Side-chain changes in a nanobody against a CENP-V/GFA domain protein

The starting design is a nanobody (VHH) modelled against a CENP-V/GFA domain-containing protein from Alphaproteobacteria. Every structure and binding outcome described here is computed rather than measured.

Target sequence: MTDARCSCGALALSLAGPPALVAACHCIDCQRRTGAPFGVGAFYPTDTVAISGRPKEFVRDGGSGAKVRNYFCPDCGSTVYWRADRLPAMIGVAVGAIADPKFRPPAMSVFEQSKHVWVEITDAEHFEQGSAAKASR

Starting design: QVQLVESGGGLVQPGGSLRLSCAASGFTVRSSFMTWVRQAPGKGPEWIAVIFPGGPTVRTDSTKGRFTISRDNAKNTLYLQMTSLKPEDTALYYCAKLAFFDFEPEYRGPGTQVTVSS

This is the structural model for those sequences.
Amino acid sequence: MTDARCSCGALALSLAGPPALVAACHCIDCQRRTGAPFGVGAFYPTDTVAISGRPKEFVRDGGSGAKVRNYFCPDCGSTVYWRADRLPAMIGVAVGAIADPKFRPPAMSVFEQSKHVWVEITDAEHFEQGSAAKASR
Amino acid sequence: QVQLVESGGGLVQPGGSLRLSCAASGFTVRSSFMTWVRQAPGKGPEWIAVIFPGGPTVRTDSTKGRFTISRDNAKNTLYLQMTSLKPEDTALYYCAKLAFFDFEPEYRGPGTQVTVSS
Repeated sequence: MTDARCSCGALALSLAGPPALVAACHCIDCQRRTGAPFGVGAFYPTDTVAISGRPKEFVRDGGSGAKVRNYFCPDCGSTVYWRADRLPAMIGVAVGAIADPKFRPPAMSVFEQSKHVWVEITDAEHFEQGSAAKASR
Repeated sequence: QVQLVESGGGLVQPGGSLRLSCAASGFTVRSSFMTWVRQAPGKGPEWIAVIFPGGPTVRTDSTKGRFTISRDNAKNTLYLQMTSLKPEDTALYYCAKLAFFDFEPEYRGPGTQVTVSS
């Protein structure tokens, strides 16, 4: 059982079992969402996640009309999790909200075309754009 | 050049089984979010199951555990094993590669028709 929470603790998650995937994402949206040079997300099946507290939702378009919903604490501002309408059975959890230095490292590092040159993600599989092989050999 | 090609559909009686295949080229299935989606006549698309990089799977409750997504990494091929088929499962079934974090379909195949009829 793993816990995640916002900075003040009012928005919290209990996470049963391991994540299906942990990934670092360097895309501009993930940088803006986190306020950090990249984001790290852990993906969990929805039925393994228990949410307590009252998040506020920020909705953005995914480019094809489907929505991505970021959930943050209205009191302290921390974004803790997100959902994509395209895949309601999954919840993305900010690894920073787990705040456990022993949490498993990202297996993948994606959208590295936007990665800061001074950032290195060790031992992960690296991709320039998503998980598709493009221009990187 | 990314390409997805489904096969294995057809006409089947209620209670029957089918195994759908999705041959992928131009990317590695192992490192991708892959999904099966179906579209019945007069309805919008309905996702069935997703397989994650690394192997874990998630599936929709609406098929009540009758459909299983899997892959063969050596053949770069995705599968959907369908059992206990019902007339309401009649649809065009297609596979897709999903984008990270927002799960937007990046590529999809043309689909294979499954028709369940007595």

Numbering runs sequentially along each chain, not by an antibody scheme. The binder's CDR3 sets Phe100 against target Leu21, Met108 and Val110, Phe101 against target Cys25, Cys30, Phe43 and Trp82, and Phe103 against target Phe43 and Leu87. CDR2 lies near target Ala20 and Met90, and framework Trp47 covers the target loop from Leu87 to Ala89. Each variant carries one binder mutation and is compared with the template, the best design so far.

Binder Phe33, in CDR1, rests against target Leu21. What does F33V do?

Prediction: A gain, and this variant becomes the template. Val33 only grazes Leu21, while binder Phe101 adds a backbone hydrogen bond to target Trp82 and binder Asp102 forms a salt bridge with target Arg60. Removing bulk may let the neighboring loops settle better.

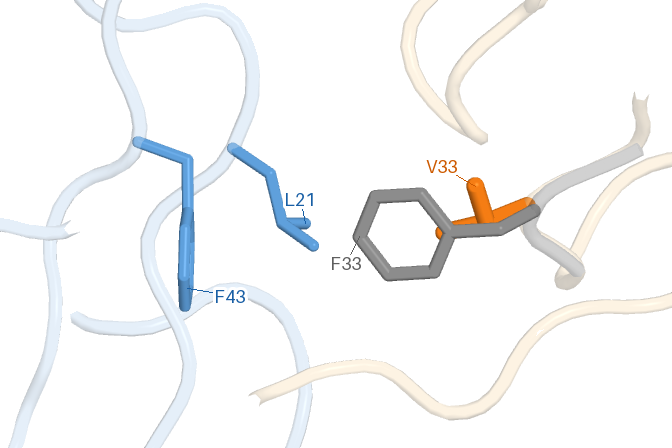
F33V near target Leu21 and Phe43, with the old side chain gray, the new one orange and target residues blue. Throughout, dashed lines are the polar contacts of just the one model drawn; the text counts only contacts that most of the models share.

Binder Phe101 now lies among target Ala23, Cys25, Cys30, Gly41, Phe43 and Trp82. How does F101E fare?

Prediction: The variant shows a loss. Glu101 touches only target Cys25 and Phe111, and the salt bridge to Arg60 disappears. A charged carboxylate probably suits this largely nonpolar pocket poorly.

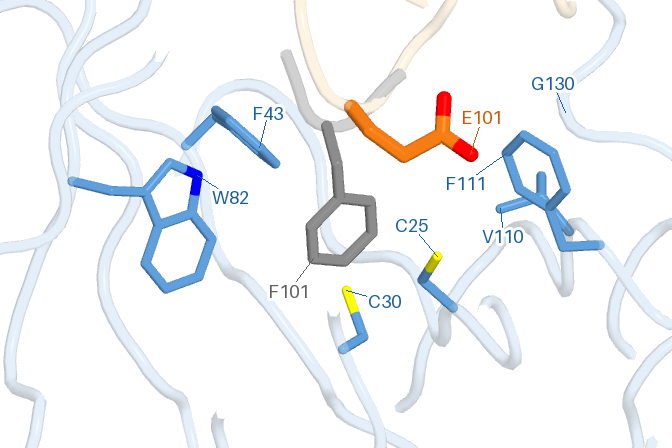
F101E with target Cys25, Cys30, Phe43, Trp82 and Phe111.

In CDR2, binder Pro53 meets target Leu21 and Met108. What follows from P53Y?

Prediction: A large loss. The binder cannot be placed reliably, so there are no new contacts to interpret. Tyrosine may be too bulky here, or the loop may depend on proline's rigidity.

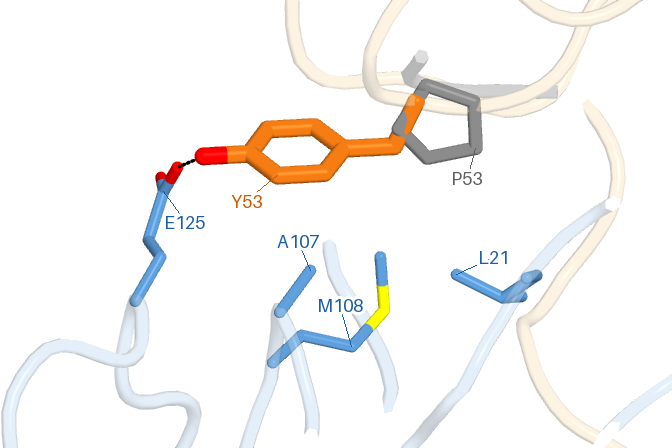
P53Y with target Leu21, Ala107, Met108 and Glu125.

What happens when F101S replaces the binder ring between target Cys25, Phe43 and Trp82 with a small polar group?

Prediction: A loss is expected. Ser101 merely brushes target Cys25, Trp82 and Phe111, probably leaving most of the pocket unfilled.

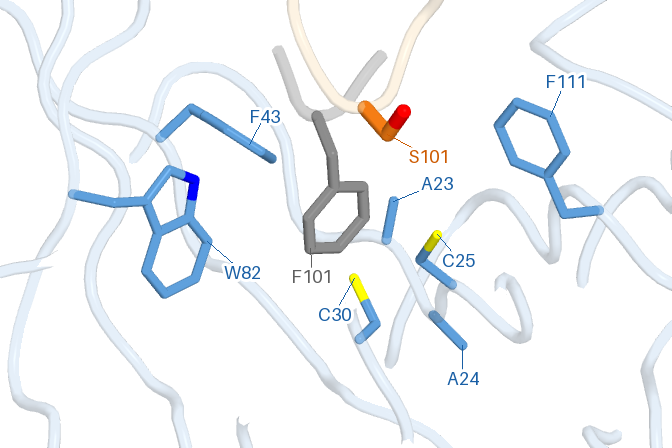
F101S with target Cys25, Phe43, Trp82 and Phe111.

Binder Phe100 covers target Leu21, Met108 and Val110. Does F100H alter the outlook?

Prediction: Essentially no change, so the template keeps Phe100. His100 holds those contacts, adds target Phe127 and Ser131, and hydrogen-bonds to the backbone of target Gly130. The bonds to target Trp82 and Arg60 vanish elsewhere, which may offset these additions.

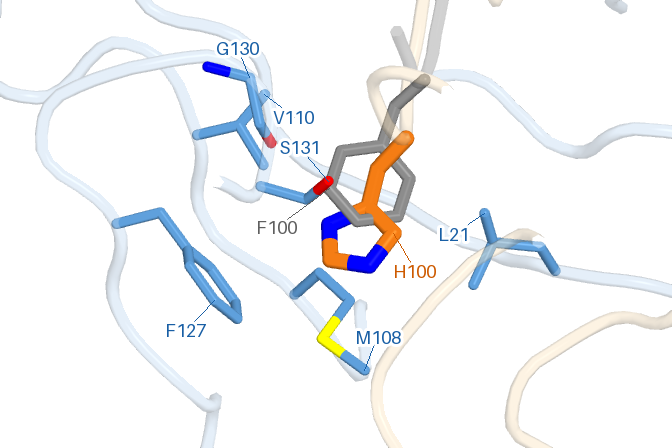
F100H with target Leu21, Met108, Val110, Phe127, Gly130 and Ser131.

F101L puts an aliphatic side chain where the binder's ring meets target Cys25, Cys30, Phe43 and Trp82. What is the result?

Prediction: It brings a loss. Leu101 retains only Cys25 and Phe43, suggesting that the pocket needs the breadth of a ring as well as hydrophobicity.

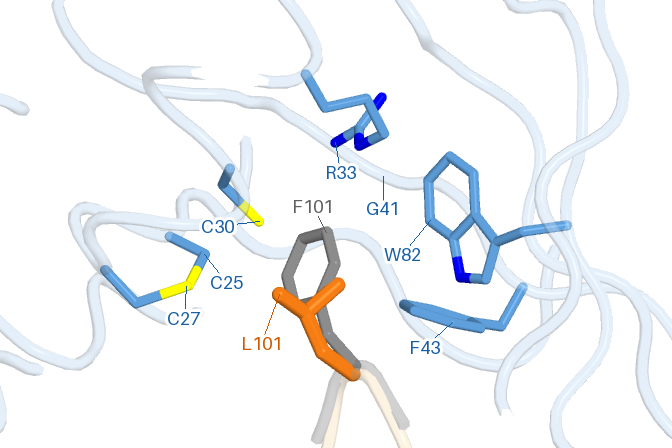
F101L with target Cys25, Cys30, Gly41, Phe43 and Trp82.

Binder Phe52, in CDR2, sits against target Ala20, Leu21 and Met90. How does F52W compare?

Prediction: The loss is large, and no dependable model of the complex emerges. One possibility is that the larger indole does not fit the space phenylalanine occupies.

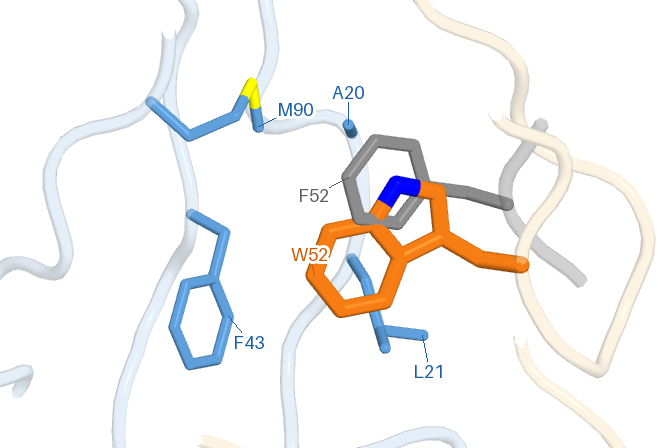
F52W with target Ala20, Leu21, Phe43 and Met90.

Binder Ala99, in CDR3, has no consistent partner on the target. What does A99D bring?

Prediction: A loss. Asp99 skims target Phe111, Gly130 and Ser131. Its charge may be partly shielded from water without finding a compensating partner.

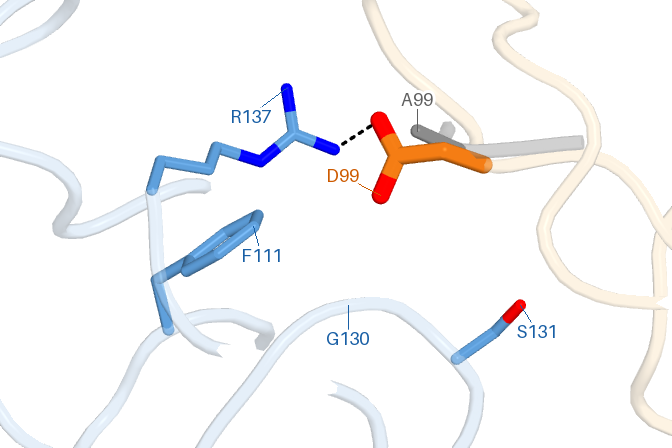
A99D with target Phe111, Gly130, Ser131 and Arg137.

Binder Asp102, also in CDR3, pairs with target Arg60 and touches target Val68. Where does D102H lead?

Prediction: To a gain, and His102 joins the template. It gives up the salt bridge and lies against target Cys25, Cys27 and Phe111, while binder Ala99 and Phe100 pick up target Gly130 and Phe127, respectively. Ring packing seems to be worth more here than the charge pair.

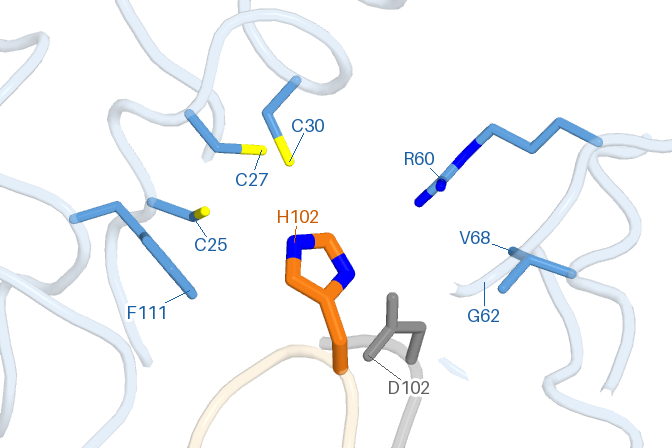
D102H with target Cys25, Cys27, Arg60, Val68 and Phe111.

Binder Val33 is just within reach of target Leu21. What is the effect of V33I?

Prediction: The two are about level, and Val33 stays. Ile33 touches Leu21 just as lightly, so the extra carbon appears to add little.

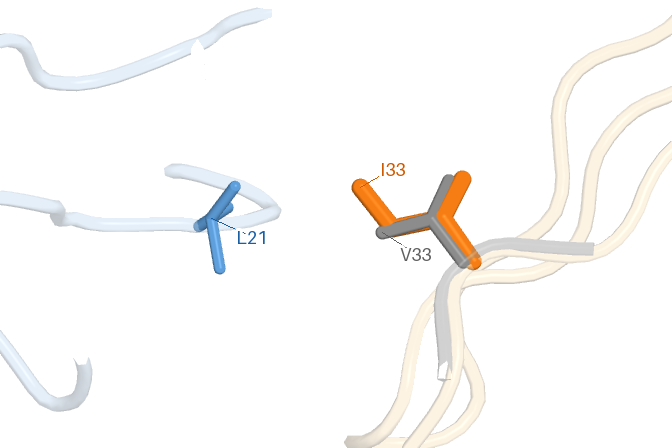
V33I with target Leu21.

Binder Phe100 now contacts target Leu21, Met108, Val110, Phe127 and Ser131, and shares a backbone hydrogen bond with target Gly130. How does F100Y do?

Prediction: This mutation yields a gain and is carried forward. Tyr100 has the same partners, and binder Val50 regains contact with target Leu87. The hydroxyl shows no new bond, so the contacts do not clearly explain the result.

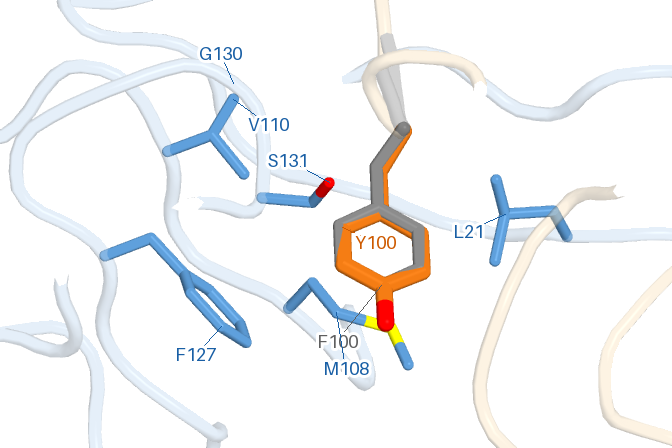
F100Y with target Leu21, Met108, Val110, Phe127, Gly130 and Ser131.

In this template, binder Phe101 reaches target Val40 along with the rest of its pocket. What comes of F101Q?

Prediction: A large loss follows. Gln101 keeps only target Cys25, and binder Ala99, Tyr100 and Glu106 lose interactions with target Gly130. A flexible polar side chain probably fails to anchor the loop, loosening its neighbors too.

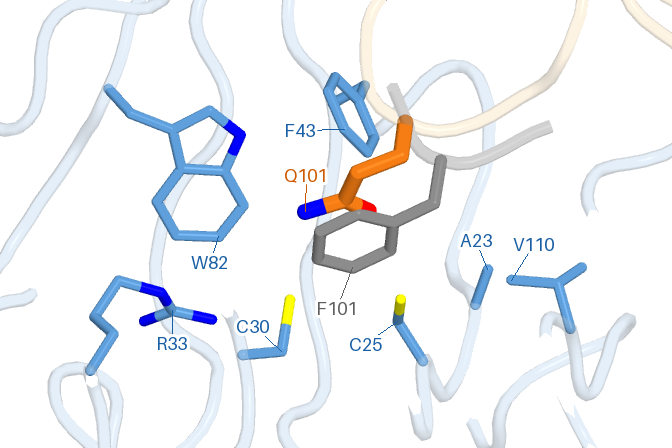
F101Q with target Ala23, Cys25, Cys30, Phe43 and Trp82.

Binder His102 leans on target Cys25, Cys27 and Phe111. What does H102F do?

Prediction: No appreciable change, and His102 remains. Phe102 instead meets target Cys30, Arg60, Val68 and Trp82. The two rings apparently find different but comparably useful surfaces.

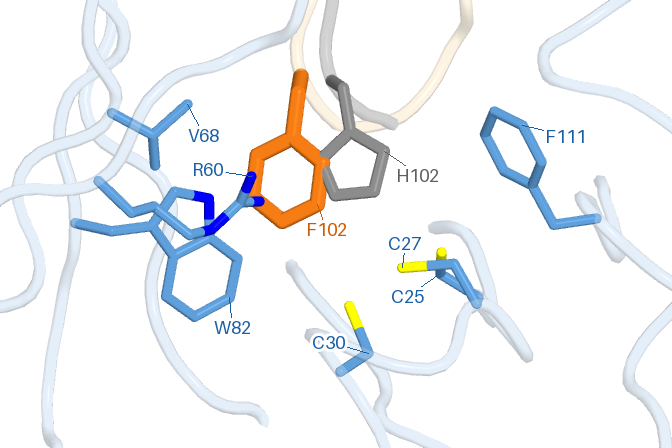
H102F with target Cys25, Cys27, Cys30, Arg60, Val68, Trp82 and Phe111.

Binder Phe103 nestles against target Phe43 and Leu87. What happens with F103Y?

Prediction: There is a large loss, and the binder's placement becomes uncertain. The added hydroxyl may be crowded or left unpaired in this nonpolar spot, though no contacts are available to confirm that.

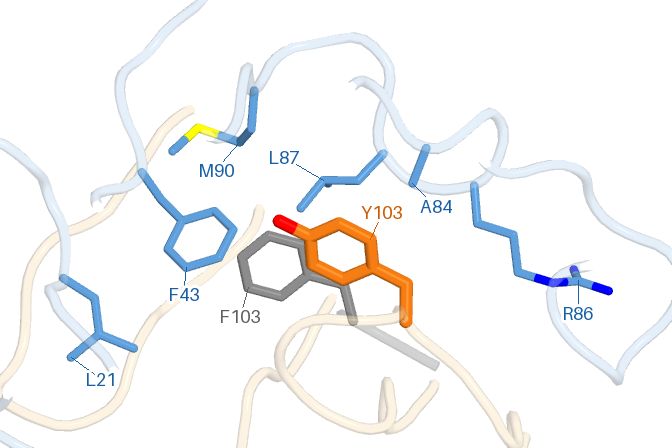
F103Y with target Phe43, Ala84, Leu87 and Met90.

Binder Pro56, in CDR2, touches target Ala20. How does P56F fare?

Prediction: It comes out about even and is not kept. Phe56 reaches target Pro45 as well as Ala20, but binder Val58 shifts from Pro45 to target Ala89, and binder Glu104 loses a hydrogen bond to the backbone of target Ser64. These changes may cancel.

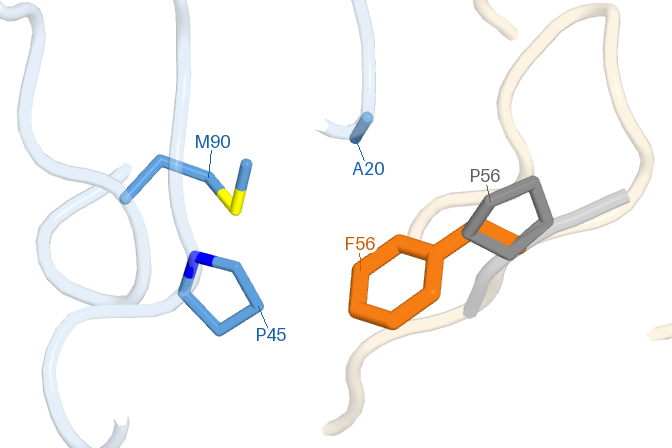
P56F with target Ala20, Pro45 and Met90.

What if P56M replaces the same proline beside target Ala20 with a flexible chain?

Prediction: A gain, and Met56 enters the template. It also spans target Ala20 and Pro45, but binder Val58 and Glu104 keep their contacts, although binder Phe52 leaves target Leu21. Methionine may adapt to this surface more easily than a rigid ring.

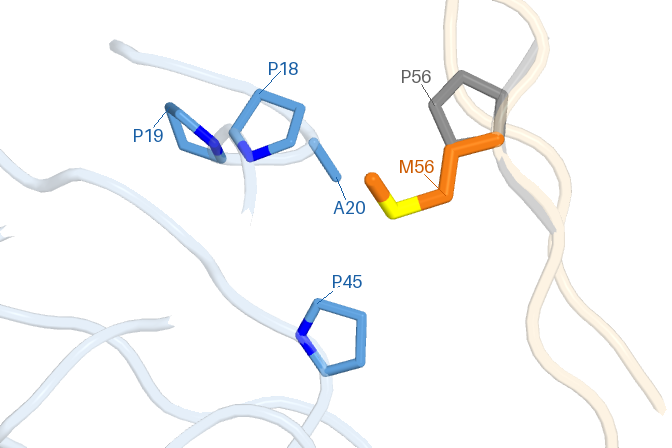
P56M with target Pro18, Pro19, Ala20 and Pro45.

The best design overall is F33V/P56M/F100Y/D102H, a large predicted gain over the start, with a confidently modelled interface.

Final design: QVQLVESGGGLVQPGGSLRLSCAASGFTVRSSVMTWVRQAPGKGPEWIAVIFPGGMTVRTDSTKGRFTISRDNAKNTLYLQMTSLKPEDTALYYCAKLAYFHFEPEYRGPGTQVTVSS

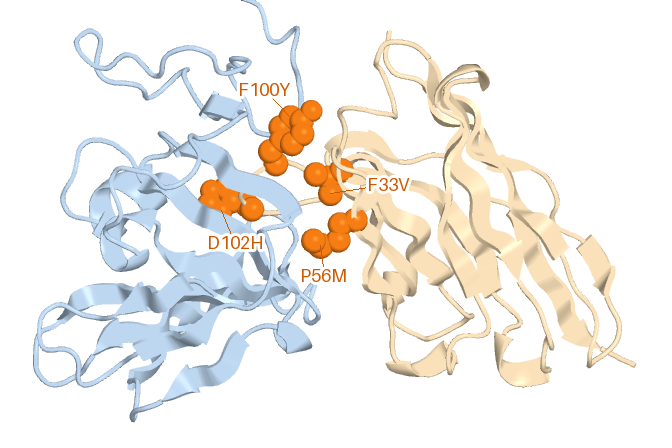
The whole final complex, with the target pale blue, the binder pale orange and the side chains of F33V/P56M/F100Y/D102H as orange spheres.

Against this target, the predictions favor an interface carried by a run of rings in the binder's CDR3. Phe101 fills the pocket around target Cys25, Phe43 and Trp82, and Phe103 covers target Phe43 and Leu87. Binder position 100 does best with tyrosine over target Leu21, Met108 and Val110, while position 102 takes histidine or phenylalanine in preference to aspartate. Around this core, the favored binder has valine or isoleucine at 33, Phe52 and Pro53 unchanged, and methionine at 56. Its Trp47, Glu104 and Glu106 also contact target loops but are untested.

The predictions argue against charged, polar or smaller aliphatic replacements for binder Phe101, and against aspartate at 99. They also strongly disfavor tryptophan at 52 and tyrosine at 53 or 103, where there seems to be little room for extra atoms.